# Side-chain swaps in an antibody Fv against KhpA

The target was the bacterial RNA-binding protein KhpA.

Target sequence: MSDDVVEGVADELDDDEAPAPTAEDVLAYLVESLVDDPDSVEIDSVEGRRGVSLEVRVAAGDMGRVIGRRGRMANAIRTVVRAAAVKDGVATDVDFVD

Starting Fv, numbered sequentially along each chain: VH: QVQLVQSGAEVKKPGSSVKVSCKASGYIFEVRWMSWVRQAPGQGLEWMGRIKAFNDKTNYAQKFQGRVTITADKSTSTAYMELSSLRSEDTAVYYCARGAYRRNPFDTFDYWGQGTTVTVSS VL: QSVLTQPPSASGTPGQRVTISCSGSSSNIGSNDVNWYQQLPGTAPKLLIYDNNQRRRGVPDRFSGSKSGTSASLAISGLQSEDEADYYCAAADSSTKATVFGGGIKLTVL

A model of the two together, with the target as the first chain:
Amino acid sequence: MSDDVVEGVADELDDDEAPAPTAEDVLAYLVESLVDDPDSVEIDSVEGRRGVSLEVRVAAGDMGRVIGRRGRMANAIRTVVRAAAVKDGVATDVDFVD
Amino acid sequence: QVQLVQSGAEVKKPGSSVKVSCKASGYIFEVRWMSWVRQAPGQGLEWMGRIKAFNDKTNYAQKFQGRVTITADKSTSTAYMELSSLRSEDTAVYYCARGAYRRNPFDTFDYWGQGTTVTVSS
Amino acid sequence: QSVLTQPPSASGTPGQRVTISCSGSSSNIGSNDVNWYQQLPGTAPKLLIYDNNQRRRGVPDRFSGSKSGTSASLAISGLQSEDEADYYCAAADSSTKATVFGGGIKLTVL
């Protein structure tokens, strides 16, 4: 697959990307790996002046798994997601929402 | 760039099975739901089922329960839909469709494959 | 036999406003968000509106969605010839745990 190949305007230019698509995918992977109920994971992207806030909701009882003791898991998740967001060209923050 | 590329058209006899593939690229395949939706000639869209490759979880429409099998191969980023005991009314275009990370990830299909025509004739 | 009900066709003239309806029940549209898909002849459907009224990136703001009770509407203002397509509403159905579609509505631009 070559980046130089264009197959019709509609195929090439269908712009439906979220503001931080790589960060979203990585965040989903990490959170779904940690929880008991991955089907209940929701991620919303909220654009603001400081970048993109990725809001995560998990099933009741799973929040402790994504936060971890003293917030260590949440901080690890934020670090990895921030690294992934470099490809998206935006600053990100992860918000674990009740 | 997200792409969903499906296998080519199939002509099948009644009573046989068909297996349609959908190769995904441009995203992390296993973390998104993939649905299968069909459209008979001149008819509307009909959801058949879905898979999440992360844990191989599937859900099937009741109409197809027992005849449809949806699988995924994480190593090739490819989803498959197999429909057995084919009848003439199974003649349709079959689409794969990727779920978005929205409040309704099962119902928000942000990318679709090009479609695979399956013709069932005697 | 679609679970959600749409009229089979609609028409309008360029520049006009057209409203496309979708009717469901408490277990689908009444409880869940509605998505809209546009299908041009010979092509796969494309997501147009999600979460009742949110336009996908790249969709012109002349397209708008709304939901009231168990019904949803897609409005197209400033109708153009390229809007001629089939339009489908969709939602989750909590009672069957499936995605349900409307039967589709063929929009003709006169």

All structures and effects on binding here were computed rather than measured, so they may be mistaken.

## 1. Heavy F106→I and light R57→L

Heavy F106 in CDR-H3 had no consistent target contact, while light R57 in CDR-L2 rested against target D16. The mutant was expected to be a weaker binder, so the starting Fv remained the parent sequence. It could not be placed reliably on the target. Removing a positive charge beside an acidic loop may have contributed.

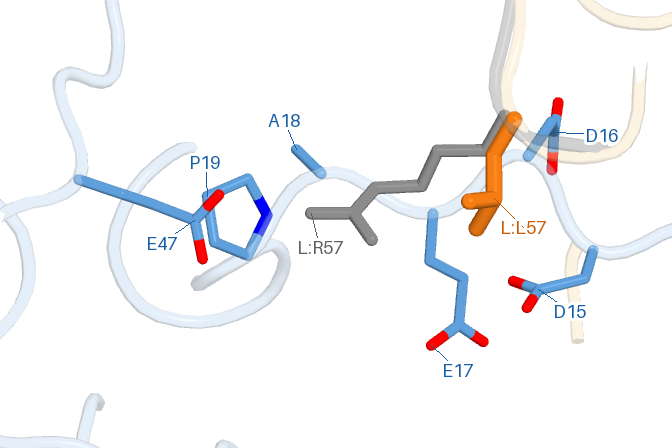
Light R57→L is overlaid on the earlier pose near target D15, D16 and E17, with the old side chain gray, the new one orange and target residues blue. Dashes in these pictures mark polar contacts in a single prediction; the description keeps to bonds found in a majority of the models.

## 2. Heavy I28→R and light R57→Y

Heavy I28 in CDR-H1 lay against the target helix at D25 and V26, and light R57 against target D16. These swaps were expected to hurt badly and were dropped. No dependable pose emerged, but arginine may have fitted poorly where a compact hydrophobic side chain had been, despite the nearby acid.

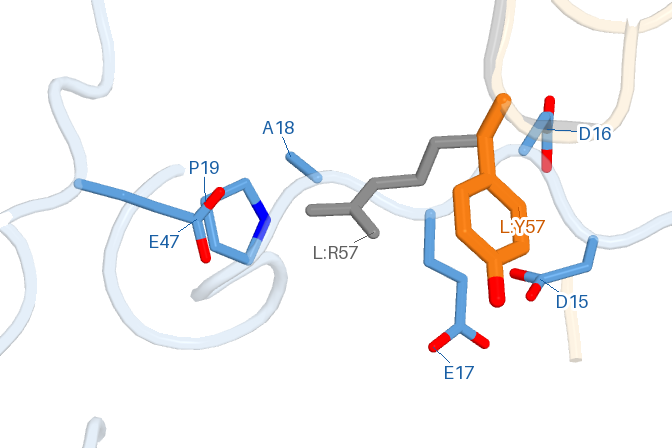
Light R57→Y is overlaid on the earlier pose beside target D15, D16 and E17.

## 3. Heavy Y101→I and light A92→W

Neither heavy Y101 in CDR-H3 nor light A92 in CDR-L3 touched the target consistently. This mutant was expected to be a stronger binder and became the parent sequence.

The pose shifted, with heavy I101 meeting target strand residue I43 and heavy E30 settling against target Y29. Light W92 still made no lasting contact. Better packing was a plausible cause, though neither swap could be credited alone.

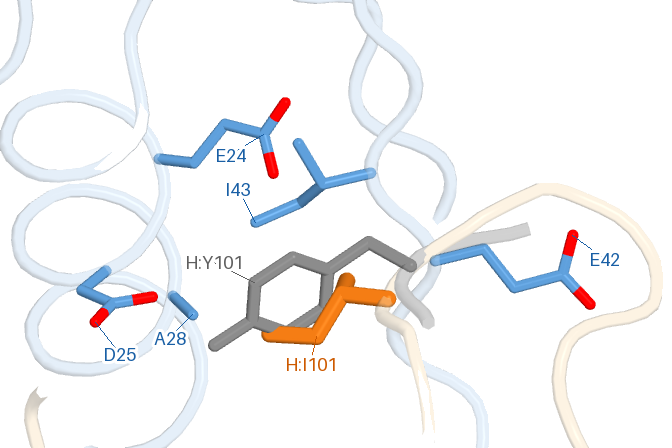
Heavy Y101→I is shown with target E24, A28 and I43.

## 4. Heavy R102→S and heavy D110→S

In CDR-H3, heavy R102 formed a salt bridge with target D44, while heavy D110 sat near the likewise negative target E17. Together the swaps were expected to help, and both were carried into the parent sequence.

In a shifted pose, heavy S110 hydrogen-bonded to target E17, heavy S102 grazed target V41 and E42, and heavy I101 lost its packing with target I43. Replacing charge repulsion with a hydrogen bond may have outweighed the lost salt bridge.

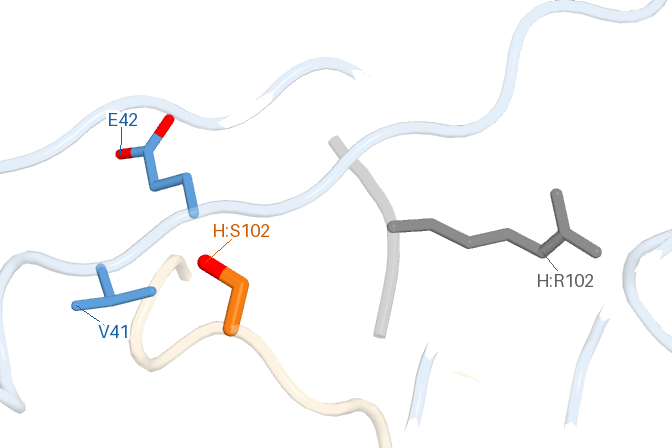
Heavy R102→S is shown near target V41 and E42, with the old binder overlaid on the new pose.

## 5. Heavy F54→N and heavy I101→W

Heavy F54 in CDR-H2 covered target E32, S33 and P38, and heavy I101 now nestled against target E24 and A28. A much weaker binder was expected, and the parent sequence stayed. The mutant's placement was uncertain. Asparagine probably could not replace the ring's broad surface, and tryptophan may have crowded the helix.

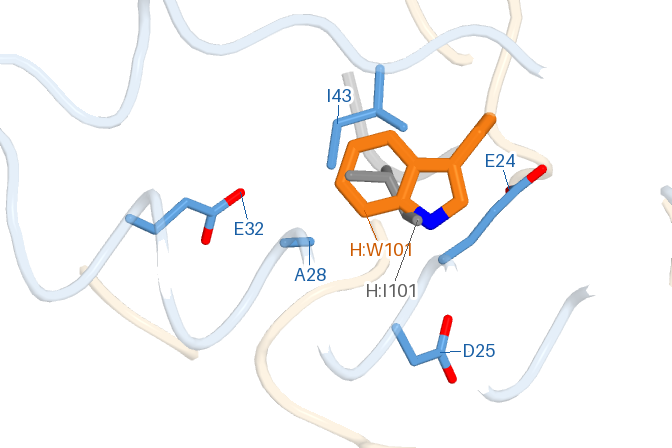
Heavy I101→W is overlaid on the earlier pose near target E24, A28 and I43.

## 6. Heavy Y27→K and heavy N104→R

Heavy Y27 in CDR-H1 only brushed target D25, as heavy N104 in CDR-H3 did target E42. The pair was expected to hurt severely and was discarded. There was no reliable pose, and such faint contacts did not explain the loss. Simply adding positive charge against this acidic target was apparently not enough.

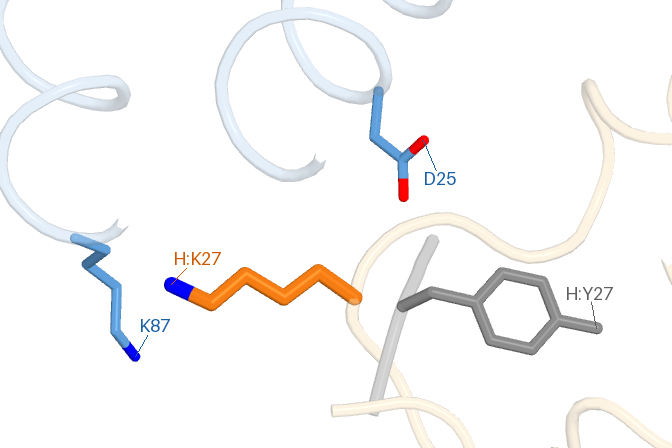
Heavy Y27→K is overlaid on the earlier pose near target D25 and K87.

## 7. Heavy F54→E and heavy R103→N

Heavy F54 lay across target E32, S33 and P38, while heavy R103 in CDR-H3 leaned on target D39. This mutant was expected to be a far weaker binder and was not kept. Its pose was unresolved, but both swaps made the binder more negative beside target acids, which likely worked against it.

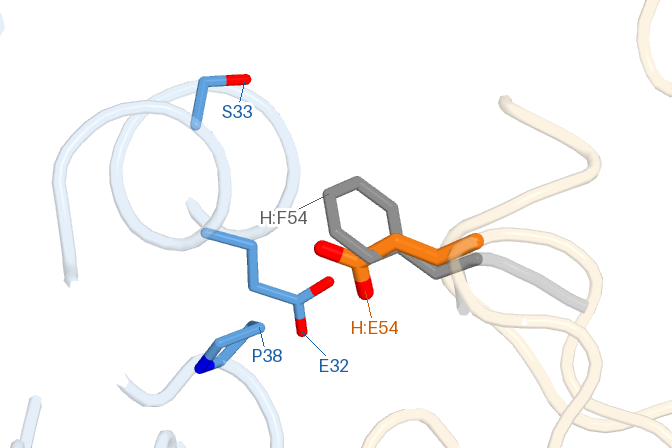
Heavy F54→E is shown with target E32, S33 and P38.

## 8. Heavy I101→E and heavy S110→Y

Heavy I101 contacted target E24 and A28, and heavy S110 hydrogen-bonded to target E17. Changing both was expected to hurt greatly, so the parent sequence stood.

Heavy E101 landed near target D44, and heavy Y110 lay against target E17 without the hydrogen bond. Heavy R103 gained contact with target E42, but heavy R32 lost its salt bridge to target E24. Repulsion and lost polar bonds probably outweighed the added packing.

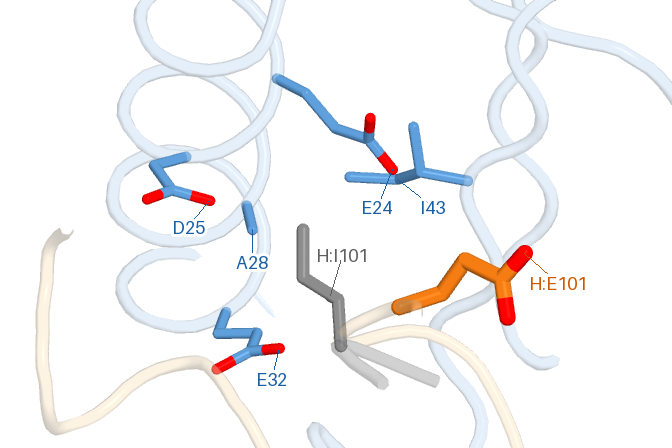
Heavy I101→E is shown with target E24, D25 and A28.

## 9. Heavy F54→N and heavy I101→K

The heavy F54 ring met target E32, S33 and P38, and heavy I101 met target E24 and A28. The result was expected to be a much weaker binder and was set aside.

Heavy N54 hydrogen-bonded to target E32, and heavy K101 kept the isoleucine's partners. However, the pose moved, breaking the backbone hydrogen bond from heavy I28 to target D25 and the salt bridge from heavy R32 to target E24. The new bond seemingly could not repay these losses and the missing ring.

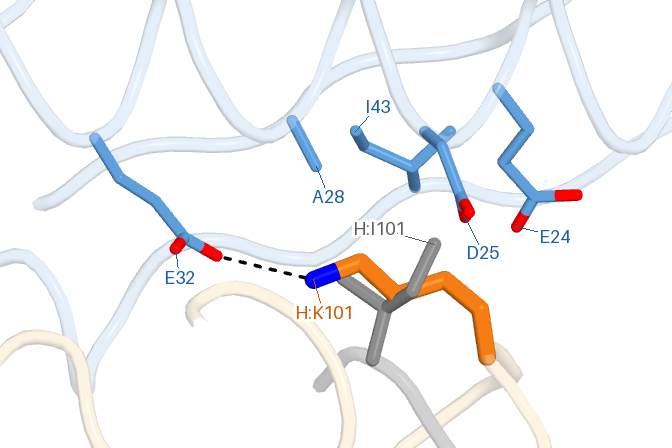
Heavy I101→K is shown with target E24, A28 and E32.

## 10. Heavy Y27→G and heavy I28→L

Heavy Y27 skimmed target D25, while heavy I28 made a backbone hydrogen bond to target D25 and pressed against it and V26. These swaps were expected to hurt substantially, and neither was retained. No trustworthy pose was found. Glycine may have loosened CDR-H1, and leucine's different branching may have suited the helix less well.

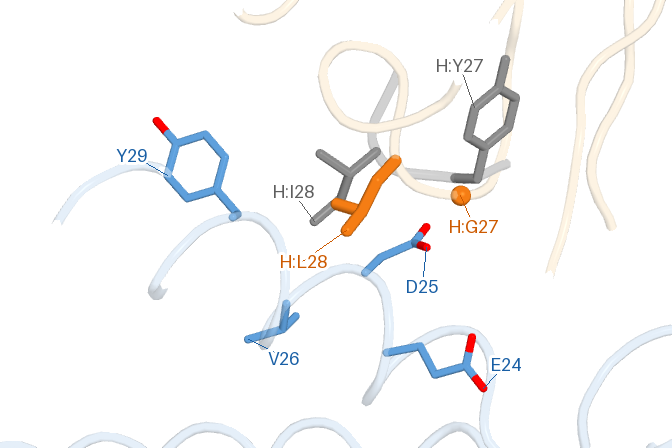
Heavy Y27→G and I28→L are overlaid on the earlier pose beside target D25, V26 and Y29.

## 11. Heavy I28→V and light R57→K

Heavy I28 touched target D25 and V26. Light R57 now lay along target L13 and D14, hydrogen-bonding to the L13 backbone. A weaker binder was expected, leaving the parent sequence unchanged.

Heavy V28 kept its interactions with target D25 but lost V26, and light K57 merely grazed target D11. Since both swaps preserved chemical character, reach and hydrogen-bonding geometry probably mattered too.

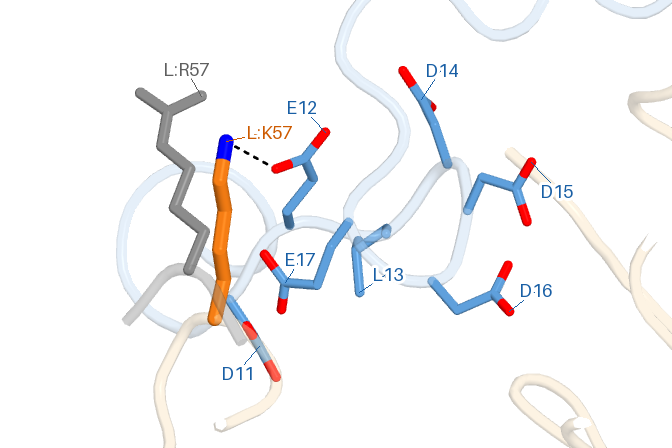
Light R57→K is shown with the target loop from D11 to E17.

## 12. Heavy K57→F and heavy S102→R

Heavy K57 in CDR-H2 had only glancing contact with target D39, as did heavy S102 with target V41 and E42. The combination was expected to hurt and was dropped.

Heavy F57 rested on target D39, heavy R102 met target E42 and regained its salt bridge to D44, and heavy F54 reached target Y29. These added contacts did not explain the outcome, although burying charged groups can cost more than it returns.

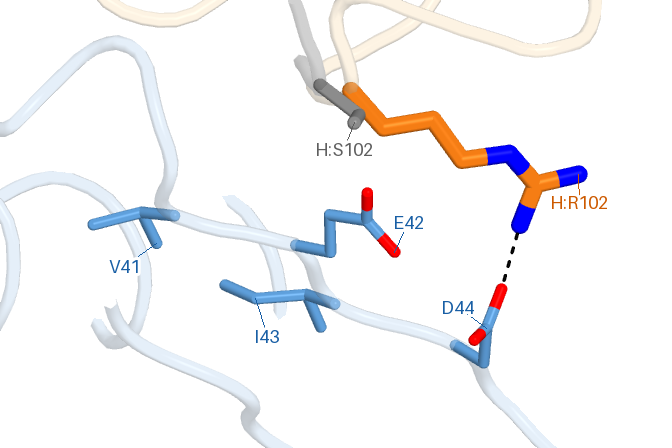
Heavy S102→R is shown with target V41 through D44.

## 13. Heavy V31→A and heavy F54→W

Heavy V31 in CDR-H1 sat among target D25, A28 and Y29, and heavy F54 against target E32, S33 and P38. The mutant was expected to be a far weaker binder, so the parent sequence stayed. No clear pose emerged. Alanine may have left a gap on the helix, while tryptophan may have been too bulky.

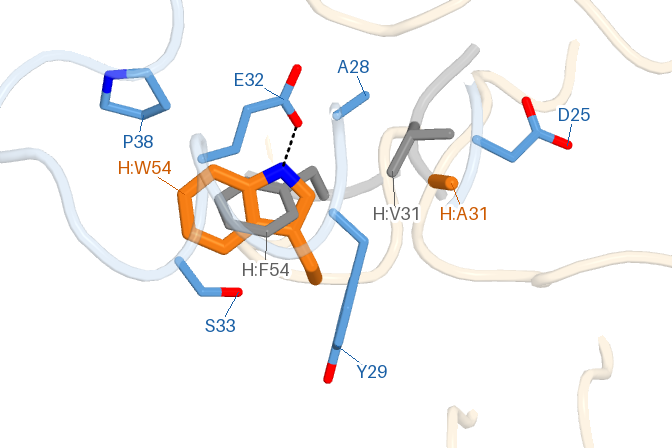
Heavy V31→A and F54→W are shown with target A28, Y29, E32 and P38.

## 14. Heavy I101→L and heavy R103→Y

Heavy I101 rested against target E24 and A28, and heavy R103 against target D39. Swapping them was expected to hurt badly, and neither change was kept.

The pose shifted. Heavy L101 kept the helix contacts and added a backbone-to-backbone hydrogen bond with target I43, but heavy Y103 only brushed target I43 and D44. Losing the arginine beside target D39 was one plausible cost.

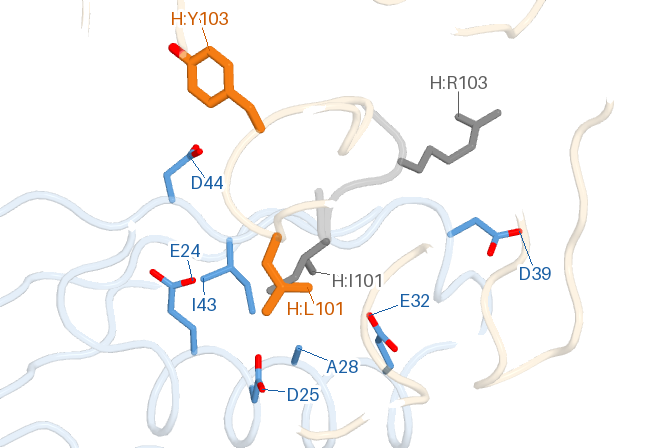
Heavy I101→L and R103→Y are shown with target E24, A28, D39 and I43.

## 15. Heavy F54→V and heavy Y111→R

Heavy F54 spanned target E32, S33 and P38, while heavy Y111 in CDR-H3 hydrogen-bonded to target D15 and D16. A much weaker binder was expected, and the mutant was discarded.

In an altered pose, heavy V54 scarcely reached target E32, heavy R111 skimmed target L13 and D14, and heavy R32 lost its salt bridge to target E24. The swaps likely loosened the hold on both the helix and the acidic loop.

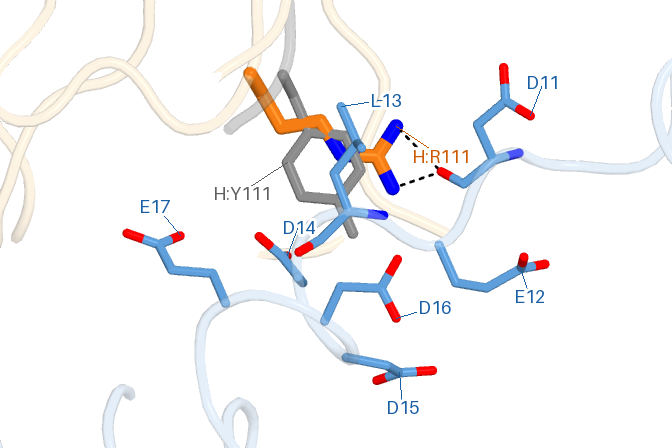
Heavy Y111→R is shown with the target loop from D11 to E17.

## 16. Heavy I28→R and light R57→G

Heavy I28 engaged target D25 and V26, and light R57 engaged target L13 and D14. These swaps were expected to hurt greatly, so the parent sequence remained. The mutant could not be positioned with confidence. Glycine presumably gave up the loop contacts, and arginine again may have suited heavy position 28 poorly.

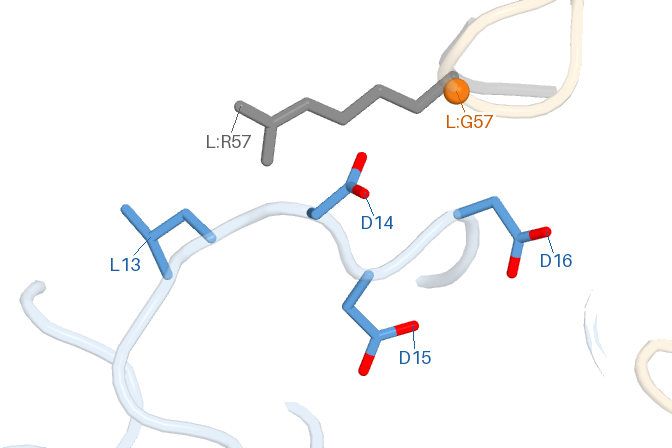
Light R57→G is overlaid on the earlier pose beside target L13 through D16.

## 17. Heavy N55→F and heavy I101→V

Heavy N55 in CDR-H2 hydrogen-bonded to target D39, and heavy I101 lay against target E24 and A28. This mutant was expected to be a weaker binder and was not adopted.

Heavy F55 took over target P38 from heavy F54, which gained target Y29, and heavy Y111 added contacts with target D14. Heavy V101 only grazed its target neighbors, including E24 and A28. Looser packing there and the lost bond to target D39 probably outweighed the gains.

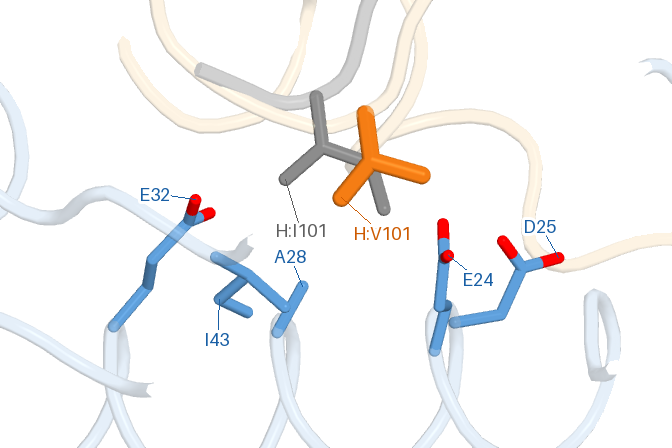
Heavy I101→V is shown with target E24, A28 and I43.

## 18. Heavy R103→G and heavy S110→D

Heavy R103 leaned on target D39, and heavy S110 hydrogen-bonded to target E17. The pair was expected to hurt severely and was dropped.

As the pose moved, heavy G103 and Y111 hydrogen-bonded to the target backbone at V41 and D16, respectively. Heavy E30 lost target Y29, and heavy D110 sat near target D16. Renewed repulsion from the acidic loop, along with the lost arginine, was the likely cost.

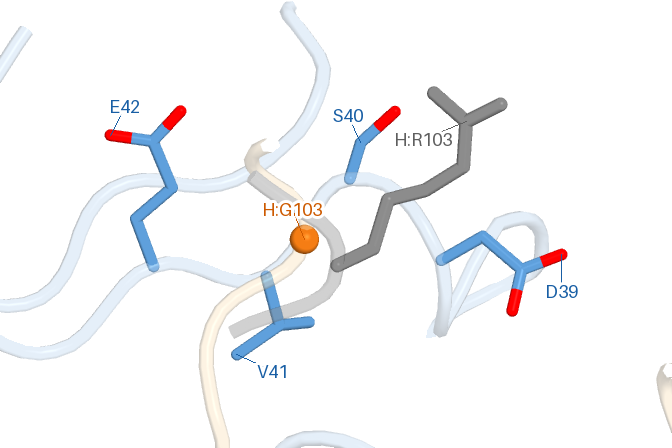
Heavy R103→G is shown with target D39 through E42.

## The best design and what the predictions favored

The best design was mutant 4, carrying heavy Y101→I, R102→S and D110→S with light A92→W. It was expected to be a much stronger binder than the starting Fv, though its interface was predicted with only moderate confidence.

Final Fv: VH: QVQLVQSGAEVKKPGSSVKVSCKASGYIFEVRWMSWVRQAPGQGLEWMGRIKAFNDKTNYAQKFQGRVTITADKSTSTAYMELSSLRSEDTAVYYCARGAISRNPFDTFSYWGQGTTVTVSS VL: QSVLTQPPSASGTPGQRVTISCSGSSSNIGSNDVNWYQQLPGTAPKLLIYDNNQRRRGVPDRFSGSKSGTSASLAISGLQSEDEADYYCAAWDSSTKATVFGGGIKLTVL

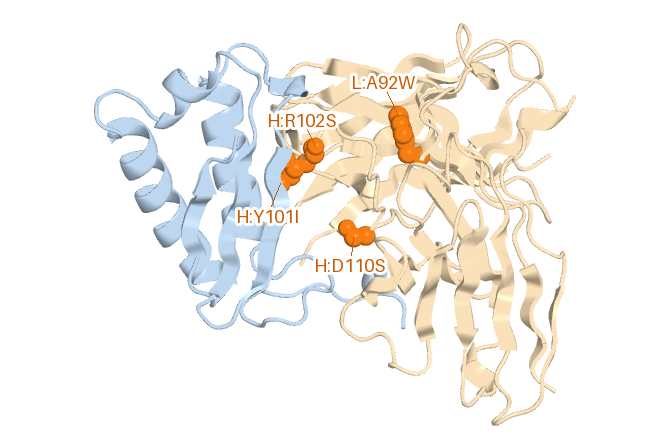
The final complex is shown with the target pale blue, the binder pale orange and side chains differing from the start as orange spheres.

Because swaps came in pairs, preferences at single positions remained inferences. Along the target helix from E24 to S33, the predictions favored closely fitted hydrophobic side chains: isoleucine at heavy 28 and 101, valine at heavy 31 and phenylalanine at heavy 54. Heavy E30 added packing against target Y29.

Around that patch, they favored well-placed positive charges and hydrogen-bond donors. Heavy R32 paired with target E17, E24 and D25, heavy K52 with target E32, heavy R98 with target E17, and light R56 with target D16, although none of these was varied. Heavy N55 and R103 met target D39, while heavy S110, heavy Y111 and light R57 held the target loop from L13 to E17.

The predictions disfavored acids at heavy 54, 101 and 110, resizing or reshaping the hydrophobic contacts, and giving up arginine at heavy 103 or light 57. Even on this acidic target, they went against trading a well-fitted side chain for extra positive charge.